The starting design was a 63-residue minibinder with three helices, set against a tRNA-specific adenosine deaminase from Rhodospirillales.

Target sequence: MHAGARFFAIFGTGVMTNGAARGQAGDGPMALALAEARAAAARGEVPVGAVLLGPDGTILARAGNQVEAGHDAAAHAEMLVMRAAARILGSPRLTGCTLVVTLEPCPMCAAASVHFRVGRIVFGAYDPKGGGVEHGPRLLARPDCLHRPEWVGGVREREAAALLRDFFAALRGRPEGGPPEGDGKGDLREASS

Starting binder sequence: SKKEMTIEDIDEWIELMMERAEEFAEEHGVSAHDLMYGFGDEVDDELFEEFYEEFEKEYDELQ

This is the structural model for those sequences.
């Protein structure tokens, strides 16, 4: 007999709801994070969504990017849910919590997750250029990382990445898309490559 | 100790790091927004590498 009773108690309590009750920490909550990402896109925000799970798998917070709406460059989905969860728990320490986010956290959000002492990060799309977990400064792998989250990426990766590619493609398709504007009078004098 | 940051301390740290990212972006003629997401094509790989070096320098100084 597989340790099914213990396993069941860990993943599927009788009171767990929809996505969280489905066993894999990333798939159910990632669907909610993707819904938040789509809602962010509909608001004109970069389509990143996040969910913060408590140690028992309950959903403490969910959000999408609000950078433009809040006039706050730090209002990334990750920051919003970590802050909200900290208020709900009454502590800046998110010990045992899981951050589920549709895109690999940037260096700042990765560093913030260490400060919040997040237990685990689950992310969707990789961000080879802008990410800080498996790419860039790789903050969570540093020997001096005081509170190292576990992490796993690639959960519903294609769907998460498609949202982002479609969003940025739409921006490039506008009349002012492409390289920095060349018709600004000063732009012709930049070190023309 | 430094690992006992409040939520407000963490927010303040993020604001400082964002301010420095905005300064870097301005110096290089790009938006800070484009430095946070690699799905745009406004910032090439070489500039991201320079940004990461600057970020790590600032991160180490603020710890």
């Amino acid at each position: 007999m597989h340790a099914g009773a213990r396993f069941f108690a860990i993943f599927g309590t009788g009171v767990m709801t929809n996505g969280a009750a489905r066993g894999q920490a990333g798939d159910g909550p990632m669907a909610l994070a993707l819904a938040e990402a789509r809602a962010a896109a509909a608001r004109g925000e970069v389509p990143v969504g996040a969910v913060l799970l408590g140690p028992d798998g309950t959903i403490l917070a969910r959000a999408g990017n609000q950078v433009e709406a809040g006039h706050d460059a730090a209002a990334h989905a990750e920051m919003l849910v970590m802050r909200a969860a900290a208020r709900i728990l009454g502590s800046p320490r998110l010990t045992g919590c899981t951050l589920v986010v549709t895109l690999e956290p940037c260096p700042m959000c990765a560093a913030a997750s260490v400060h919040f002492r997040v237990g685990r990060i689950v992310f969707g799309a990789y961000d080879p250029k802008g990410g800080g977990v498996e790419h860039g400064p790789r903050l969570l792998a540093r020997p001096d990382c005081l509170h190292r989250p576990e992490w796993v990426g690639g959960v519903r990766e294609r769907e998460a990445a498609a949202l982002l590619r479609d969003f940025f493609a739409a921006l490039r398709g506008r009349p002012e898309g492409g390289p920095p504007e060349g018709d600004g009078k000063g732009d012709l004098r930049e070190a023309s490559s | 100790s430094k690992k006992e940051m409040t939520i407000e301390d963490i927010d303040e740290w993020i604001e400082l790091m964002m301010e420095r990212a905005e300064e870097f972006a301005e110096e290089h003629g790009v938006s800070a927004h484009d430095l946070m997401y690699g799905f745009g094509d406004e910032v090439d790989d070489e500039l991201f590498e320079e940004f990461y070096e600057e970020f790590e320098k600032e991160y180490d100084e603020l710890q």

All structures and binding effects described here were computed, and none was measured in an experiment.

The binder's first helix laid Ile10, Trp13, Ile14 and Met17 against a largely hydrophobic surface that included target Met108, His115 and Phe116. Met36, in the second helix, met target His76 and Cys106, and the following loop placed Tyr37 and Phe39 around target Leu103. The third helix ran past target Lys129, Pro137 and Leu139. Acidic binder side chains formed salt bridges with several target arginines and with target Lys129. This design was the first lead, and each variant was made from the current lead.

Variant 1, p.Glu4Ser/p.Ile10Val/p.Ile14Thr/p.Tyr52Val, sharply decreased predicted affinity. In the lead, Glu4 paired with target Arg93 and Arg117, the isoleucines covered target Phe116 and Met79, and Tyr52 hydrogen-bonded to the target backbone from Lys129 to Gly131. Every replacement was smaller, but the variant could not be placed reliably, and no single mutation could be blamed.

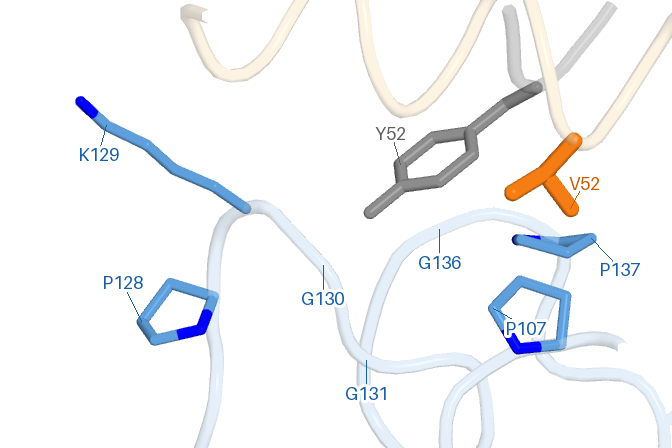
Binder p.Tyr52Val is overlaid on the lead's pose near target Pro107, Gly130 and Pro137, with the old side chain gray, the new one orange and target residues blue. Here and below, any dashes link polar atoms that lie close in one sampled model; the text goes by what most predictions agree on, which may be fewer bonds.

With p.Ile10Glu/p.Phe39Glu/p.Tyr52Phe/p.Lys57Glu, variant 2 showed a large decrease in predicted affinity. Binder Ile10 had rested on target His115 and Phe116, and binder Phe39 among target Leu103, Leu164 and Phe168. No dependable pose emerged, though the cost of burying carboxylates on such surfaces was a plausible cause.

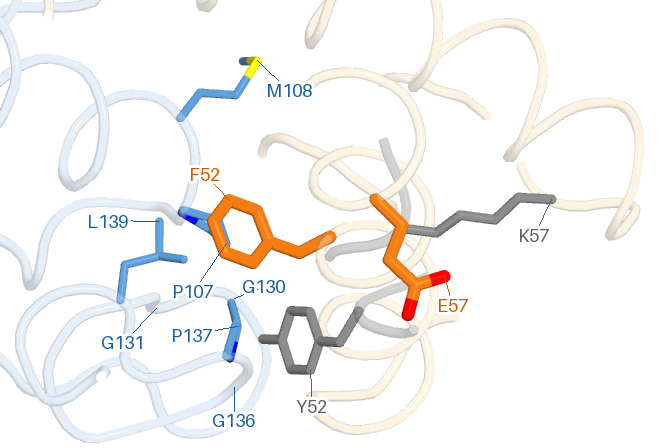
Binder p.Tyr52Phe/p.Lys57Glu is overlaid on the lead's pose, with target Pro107, Gly136 and Pro137.

Variant 3 carried p.Asp11Leu/p.Phe39Tyr/p.Phe55Tyr/p.Glu56Gln, and predicted affinity decreased steeply. It removed the charges that had paired with target Arg83 and Arg142, and added hydroxyls to rings in mostly nonpolar surroundings. Either change might have hurt, but the pose was too uncertain to tell.

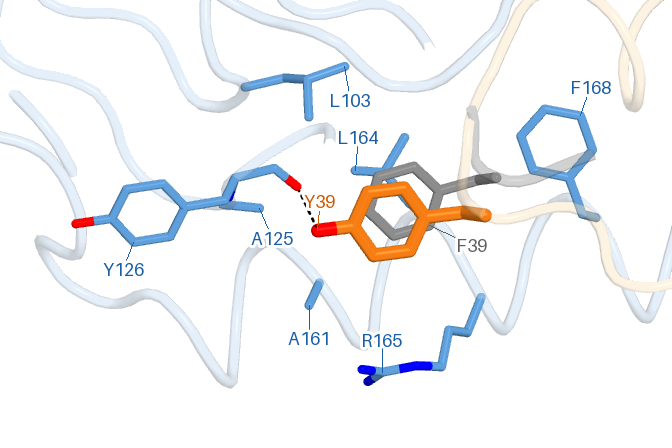
Binder p.Phe39Tyr is shown among target Leu103, Leu164 and Phe168.

For variant 4, p.Ile10Val/p.Gly40Asn/p.Gln63Lys, predicted affinity decreased greatly, and no convincing pose remained. Binder Gly40 and Gln63 had only grazed the target. Valine may have covered target His115 and Phe116 less well, or the binder loop may have needed glycine's backbone freedom.

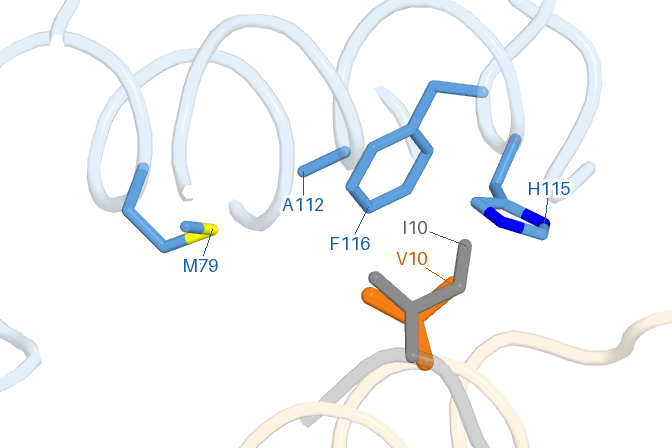
Binder p.Ile10Val is shown beside target His115 and Phe116.

Variant 5, p.Glu4Asp/p.Met17Leu, brought a large decrease in predicted affinity. Both mutations kept the chemical class but shortened the reach, toward target Arg93 and Arg117 in one case and target Met108 in the other. Geometry may therefore have mattered, although there was no reliable pose in which to check.

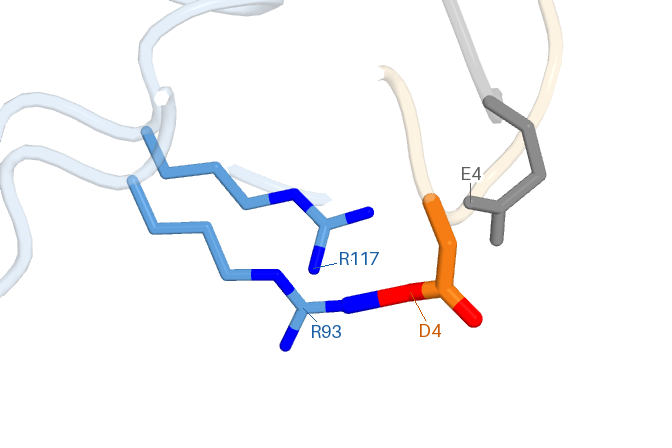
Binder p.Glu4Asp is shown with target Arg93 and Arg117.

In variant 6, p.Ile14Trp/p.Met17Arg/p.Tyr59Leu/p.Asp60Glu decreased predicted affinity severely. Binder Ile14 had fitted against target Met79 and Ala112, and binder Met17 against target Met108. A bulky ring and a positive charge probably suited that surface poorly, but the new placement was unresolved.

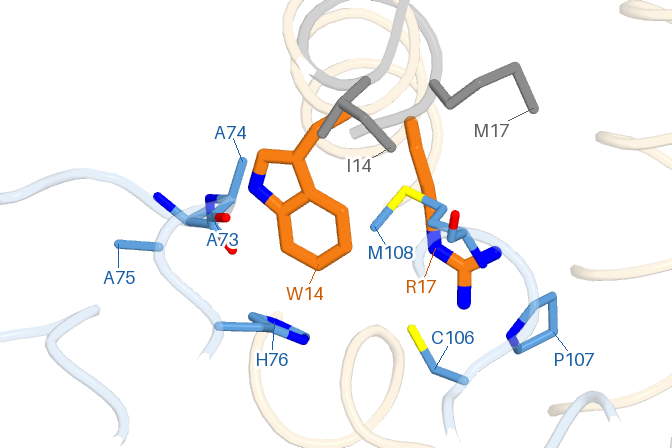
Binder p.Ile14Trp/p.Met17Arg is overlaid on the lead's pose near target Ala74, His76 and Met108.

Variant 7 combined p.Met18Leu/p.Gly40Trp/p.Phe48Asp, and predicted affinity decreased. It exchanged the ring lying on target Lys129 and Gly130 for a small acid, put a bulky residue in the binder loop, and reshaped the side chain facing target Ala73 and Ala74. Without a trustworthy pose, their effects remained unclear.

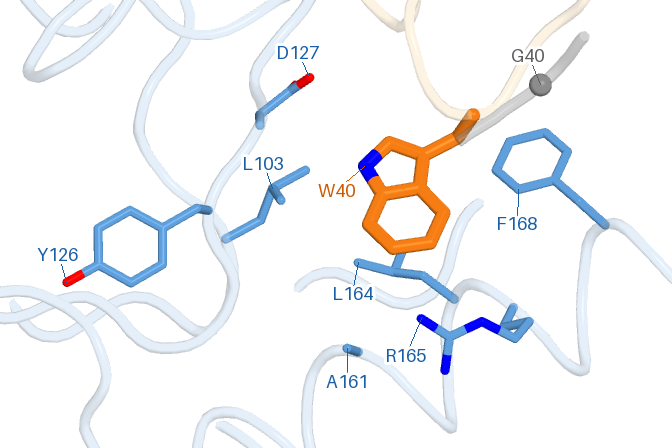
Binder p.Gly40Trp is shown with target Tyr126, Arg165 and Phe168.

Variant 8, p.Lys3Arg/p.Ala21Phe/p.Phe39Leu/p.Asp45Glu, left predicted affinity essentially unchanged. The binder shifted, its Leu39 kept only target Phe168, and the salt bridges from binder positions 41 and 45 were lost. Meanwhile, binder Phe21 reached target Met108, and the first helix gained packing against target Arg83 and Arg87. Gains apparently offset losses, and the starting design remained the current lead.

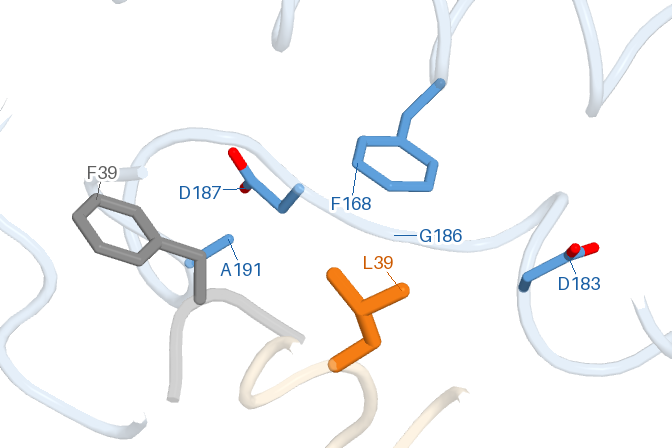
Binder p.Phe39Leu is shown near target Phe168, with the old binder overlaid on the new pose.

With variant 9, p.Glu4Trp/p.Tyr37Phe/p.Tyr52Leu/p.Tyr59Trp, came a steep decrease in predicted affinity. Binder Tyr37 had hydrogen-bonded to target Asn65, which a phenylalanine side chain cannot do, and binder Trp4 offered no charge to the target arginines. These were only candidate explanations, since the pose was uncertain.

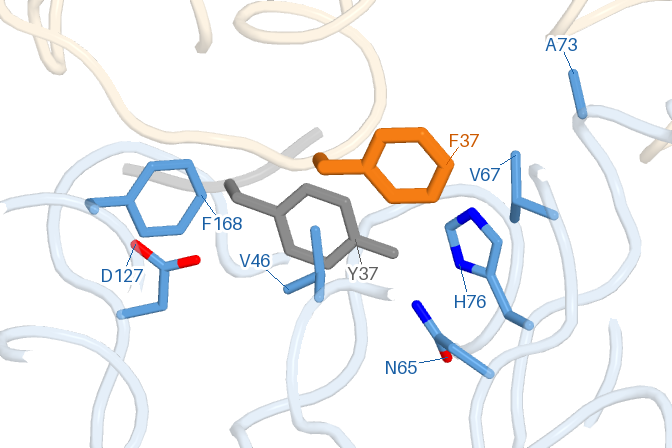
Binder p.Tyr37Phe is overlaid on the lead's pose near target Val46, Asn65 and His76.

Variant 10, p.Glu4Gln/p.Ile7Val/p.Met18Trp/p.Met36Leu, greatly decreased predicted affinity and gave no settled pose. Tryptophan may have crowded the space beside target Ala73, Ala74 and Met108, while valine may have fallen short of target Ala86 and Pro92.

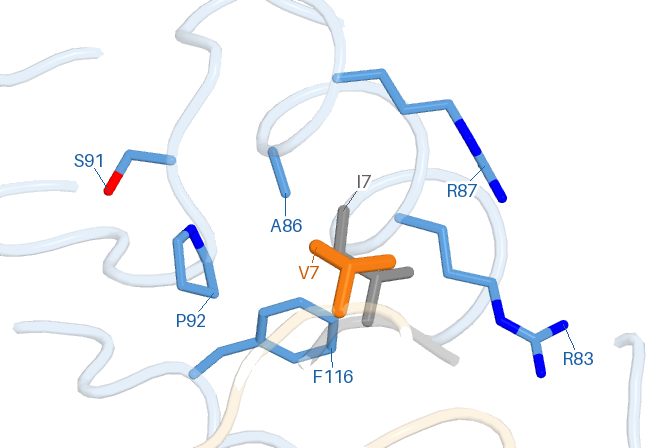
Binder p.Ile7Val is shown with target Ala86, Arg87 and Pro92.

In variant 11, p.Trp13Met/p.Phe55Val, predicted affinity decreased sharply. Binder Trp13 had covered target Ala111 and His115, and binder Phe55 had covered target Pro107, Met108 and Leu139. The complex could not be modelled with confidence, but losing both rings probably left this hydrophobic patch underfilled.

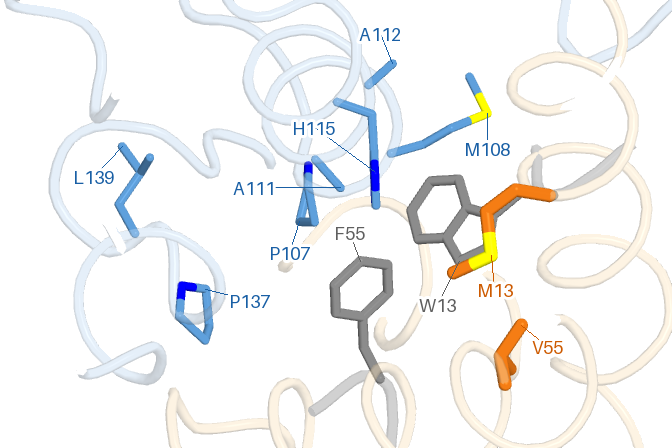
Binder p.Trp13Met/p.Phe55Val is shown against target Pro107, Met108, Ala111 and His115.

Variant 12 introduced p.Met17Phe/p.Ala21Phe/p.His33Ser, which decreased predicted affinity. Binder Phe17 still touched target Met108, but neither Phe21 nor Ser33 found a lasting partner. The binder shifted, gaining packing along its third helix while its loop lost target Leu103 and a hydrogen bond to target Asp127. That exchange appeared unfavorable.

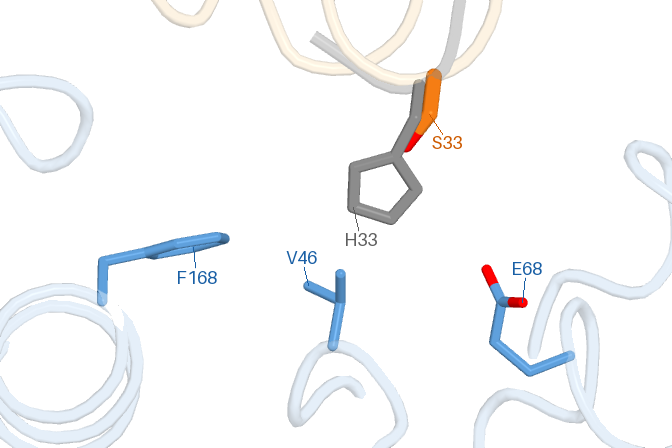
Binder p.His33Ser is shown with target Val46, Glu68 and Phe168.

For p.Glu4Leu/p.His33Asn/p.Gly38Ala/p.Phe39Tyr, variant 13, the decrease in predicted affinity was large. The backbone of binder Gly38 had hydrogen-bonded to target Asp127, and alanine may have strained that turn. Tyrosine at binder position 39 again accompanied an unreliable pose, as in variant 3, though neither case isolated it.

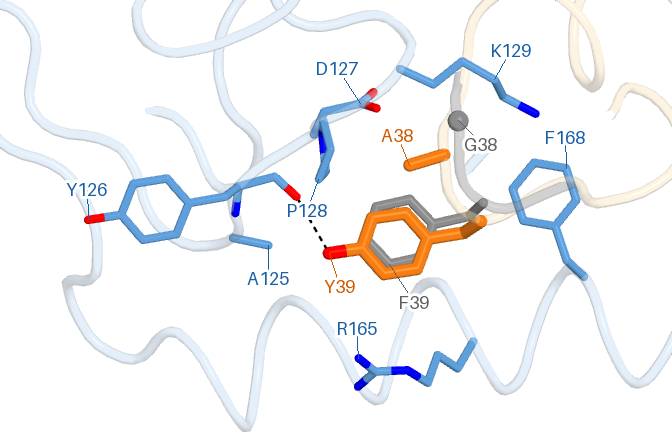
Binder p.Gly38Ala/p.Phe39Tyr is shown near target Tyr126, Asp127 and Phe168.

Variant 14, p.Glu4Gln/p.Met36Phe/p.Phe39Trp, increased predicted affinity and became the current lead. Binder Trp39 kept most of the old ring's packing and added a hydrogen bond to the backbone of target Tyr126. An indole offers both a broad nonpolar face and an NH donor, which plausibly suited this pocket. Binder Phe36 lay against target His76, while binder Gln4 traded its salt bridges for packing and for hydrogen bonds to target Arg117 and the His115 backbone. Target Arg172 switched from binder Asp41 to the backbone of binder Gly40. All three mutations were carried forward and shared the credit.

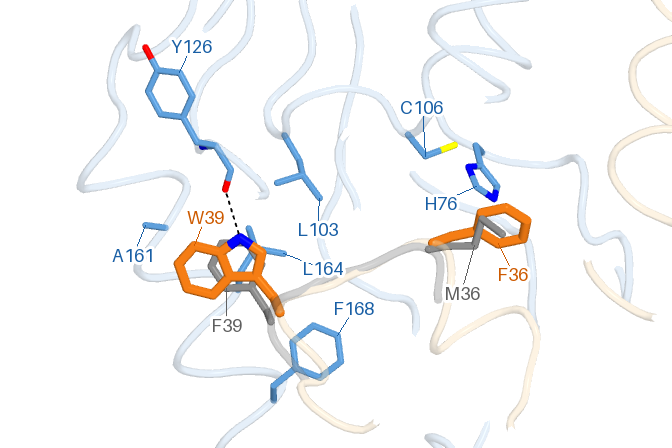
Binder p.Met36Phe/p.Phe39Trp is shown with target His76, Tyr126, Leu164 and Phe168.

Variant 15 added p.Ile7Val/p.Asp41Glu/p.Asp44Lys/p.Asp45Phe to that lead, and predicted affinity decreased greatly. Binder Asp41 and Asp45 had both paired with target Lys129, with binder Asp44 close by. Making this cluster less acidic probably weakened the attraction, although the pose was unresolved and trimming binder Ile7 could also have contributed.

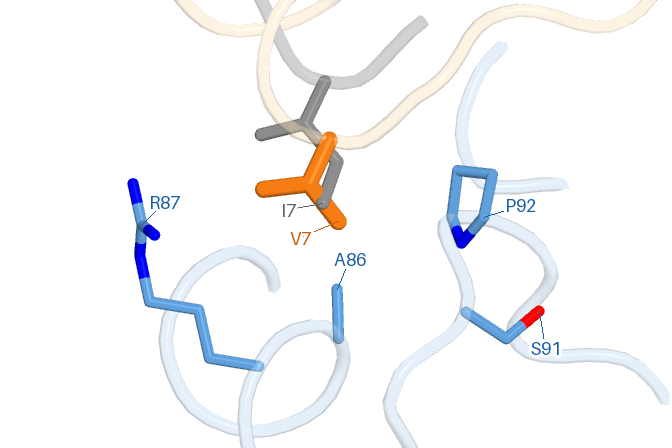
Binder p.Ile7Val is shown beside target Ala86, Ser91 and Pro92.

In variant 16, p.Ile7Tyr/p.Ile10Met produced a large decrease in predicted affinity. Binder Ile7 had nestled against target Ala86, Ser91 and Pro92, and binder Ile10 against target His115 and Phe116. Like every earlier variant that altered either isoleucine, this one lacked a reliable pose, suggesting that their shape mattered as well as their hydrophobicity.

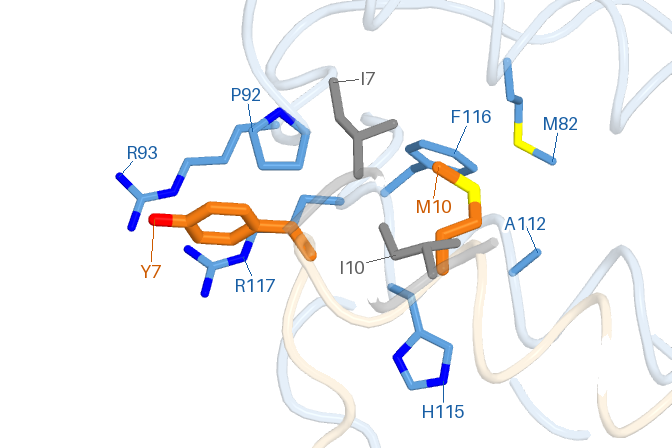
Binder p.Ile7Tyr/p.Ile10Met is overlaid on the lead's pose near target Pro92, His115 and Phe116.

Variant 17 carried p.Tyr52Asn/p.Glu56Leu, and predicted affinity increased greatly. Binder Asn52 touched target Pro137 but lacked the tyrosine's hydrogen bonds to the target backbone. Binder Leu56 gave up the salt bridge to target Arg142 and lay against that residue and Pro137, while binder Asp41 regained target Arg172. Nonpolar packing by leucine may have helped, but the contacts did not explain so large a gain. Binder Tyr52 had proved dispensable in this setting, despite its rich contacts. Both mutations passed into the current lead.

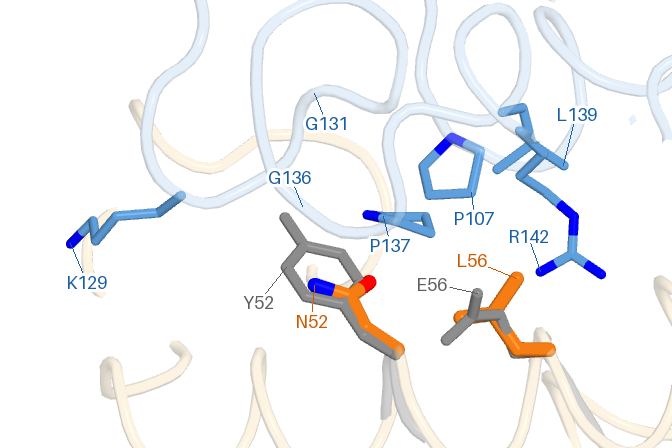
Binder p.Tyr52Asn/p.Glu56Leu is shown with target Pro137, Leu139 and Arg142.

With p.Gln4Glu/p.Met18Ala/p.His33Glu/p.Lys57Glu, variant 18 increased predicted affinity and took over as the current lead. Binder Glu4 restored the salt bridges to target Arg93 and Arg117. Binder Ala18 kept target Ala73 and Ala74 but released Met108, and its small size may have let the helix settle, since binder Ile14 now reached target Phe116 and binder Glu22 reached target Ala73. Binder Glu33 retained only target Val67, binder Glu57 had no persistent partner, and binder Asp41 lost target Arg172 again. Added negative charge may have suited this arginine-rich site, but no mutation was tested alone.

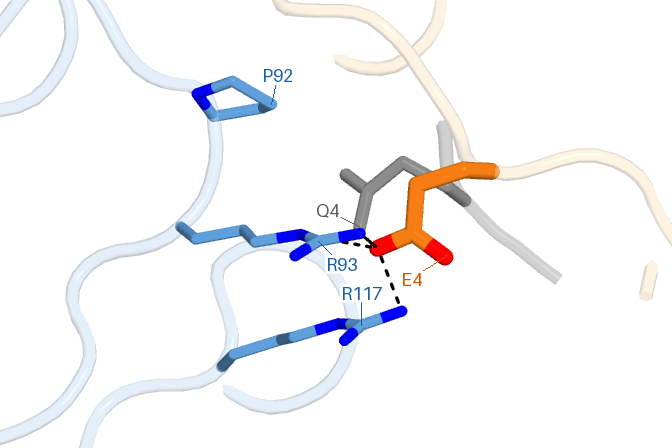
Binder p.Gln4Glu is shown with target Pro92, Arg93 and Arg117.

Variant 18 was the best design overall, with a confidently modelled interface and a large increase in predicted affinity over the start. Position 4 had returned to glutamate, so the net change was p.Met18Ala/p.His33Glu/p.Met36Phe/p.Phe39Trp/p.Tyr52Asn/p.Glu56Leu/p.Lys57Glu.

Final binder sequence: SKKEMTIEDIDEWIELMAERAEEFAEEHGVSAEDLFYGWGDEVDDELFEEFNEEFLEEYDELQ

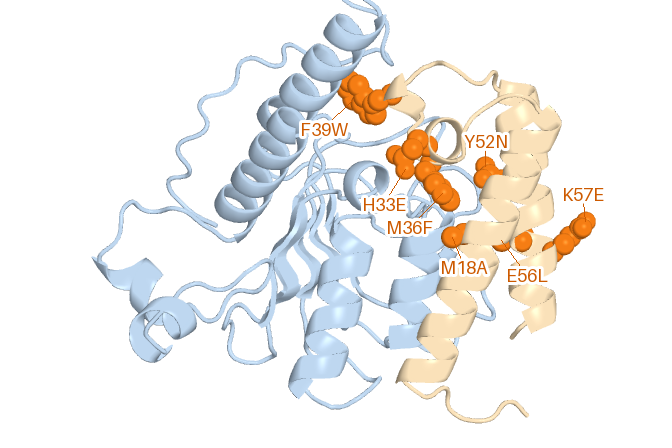
The whole final complex is shown with the target pale blue, the binder pale orange and the side chains that differ from the start as orange spheres.

The predictions favored a binder with a closely fitted hydrophobic face, although mutations always came in groups and each positional preference was an inference. Binder Ile7, Ile10, Trp13, Ile14, Met17, Phe55 and Tyr59 covered the surface around target Pro92, Met108, Ala111, His115 and Phe116. Aromatic residues suited binder positions 36, 37 and 39, with Trp39 both filling the pocket by target Leu164 and Phe168 and bonding to the target backbone, flanked by glycines at 38 and 40. Alanine sufficed at binder position 18, and Asn52 with Leu56 was preferred beside target Pro137.

Around that face, the predictions favored acids at binder positions 4, 11, 41, 45 and 60, opposite target Arg93, Arg117, Arg83, Lys129 and Arg142, though glutamine was tolerated at 4. They disfavored combinations that put charge into the hydrophobic face, reshaped the first helix's contacting isoleucines, removed the rings at 13 and 55, replaced the loop glycines, or stripped acids from around target Lys129.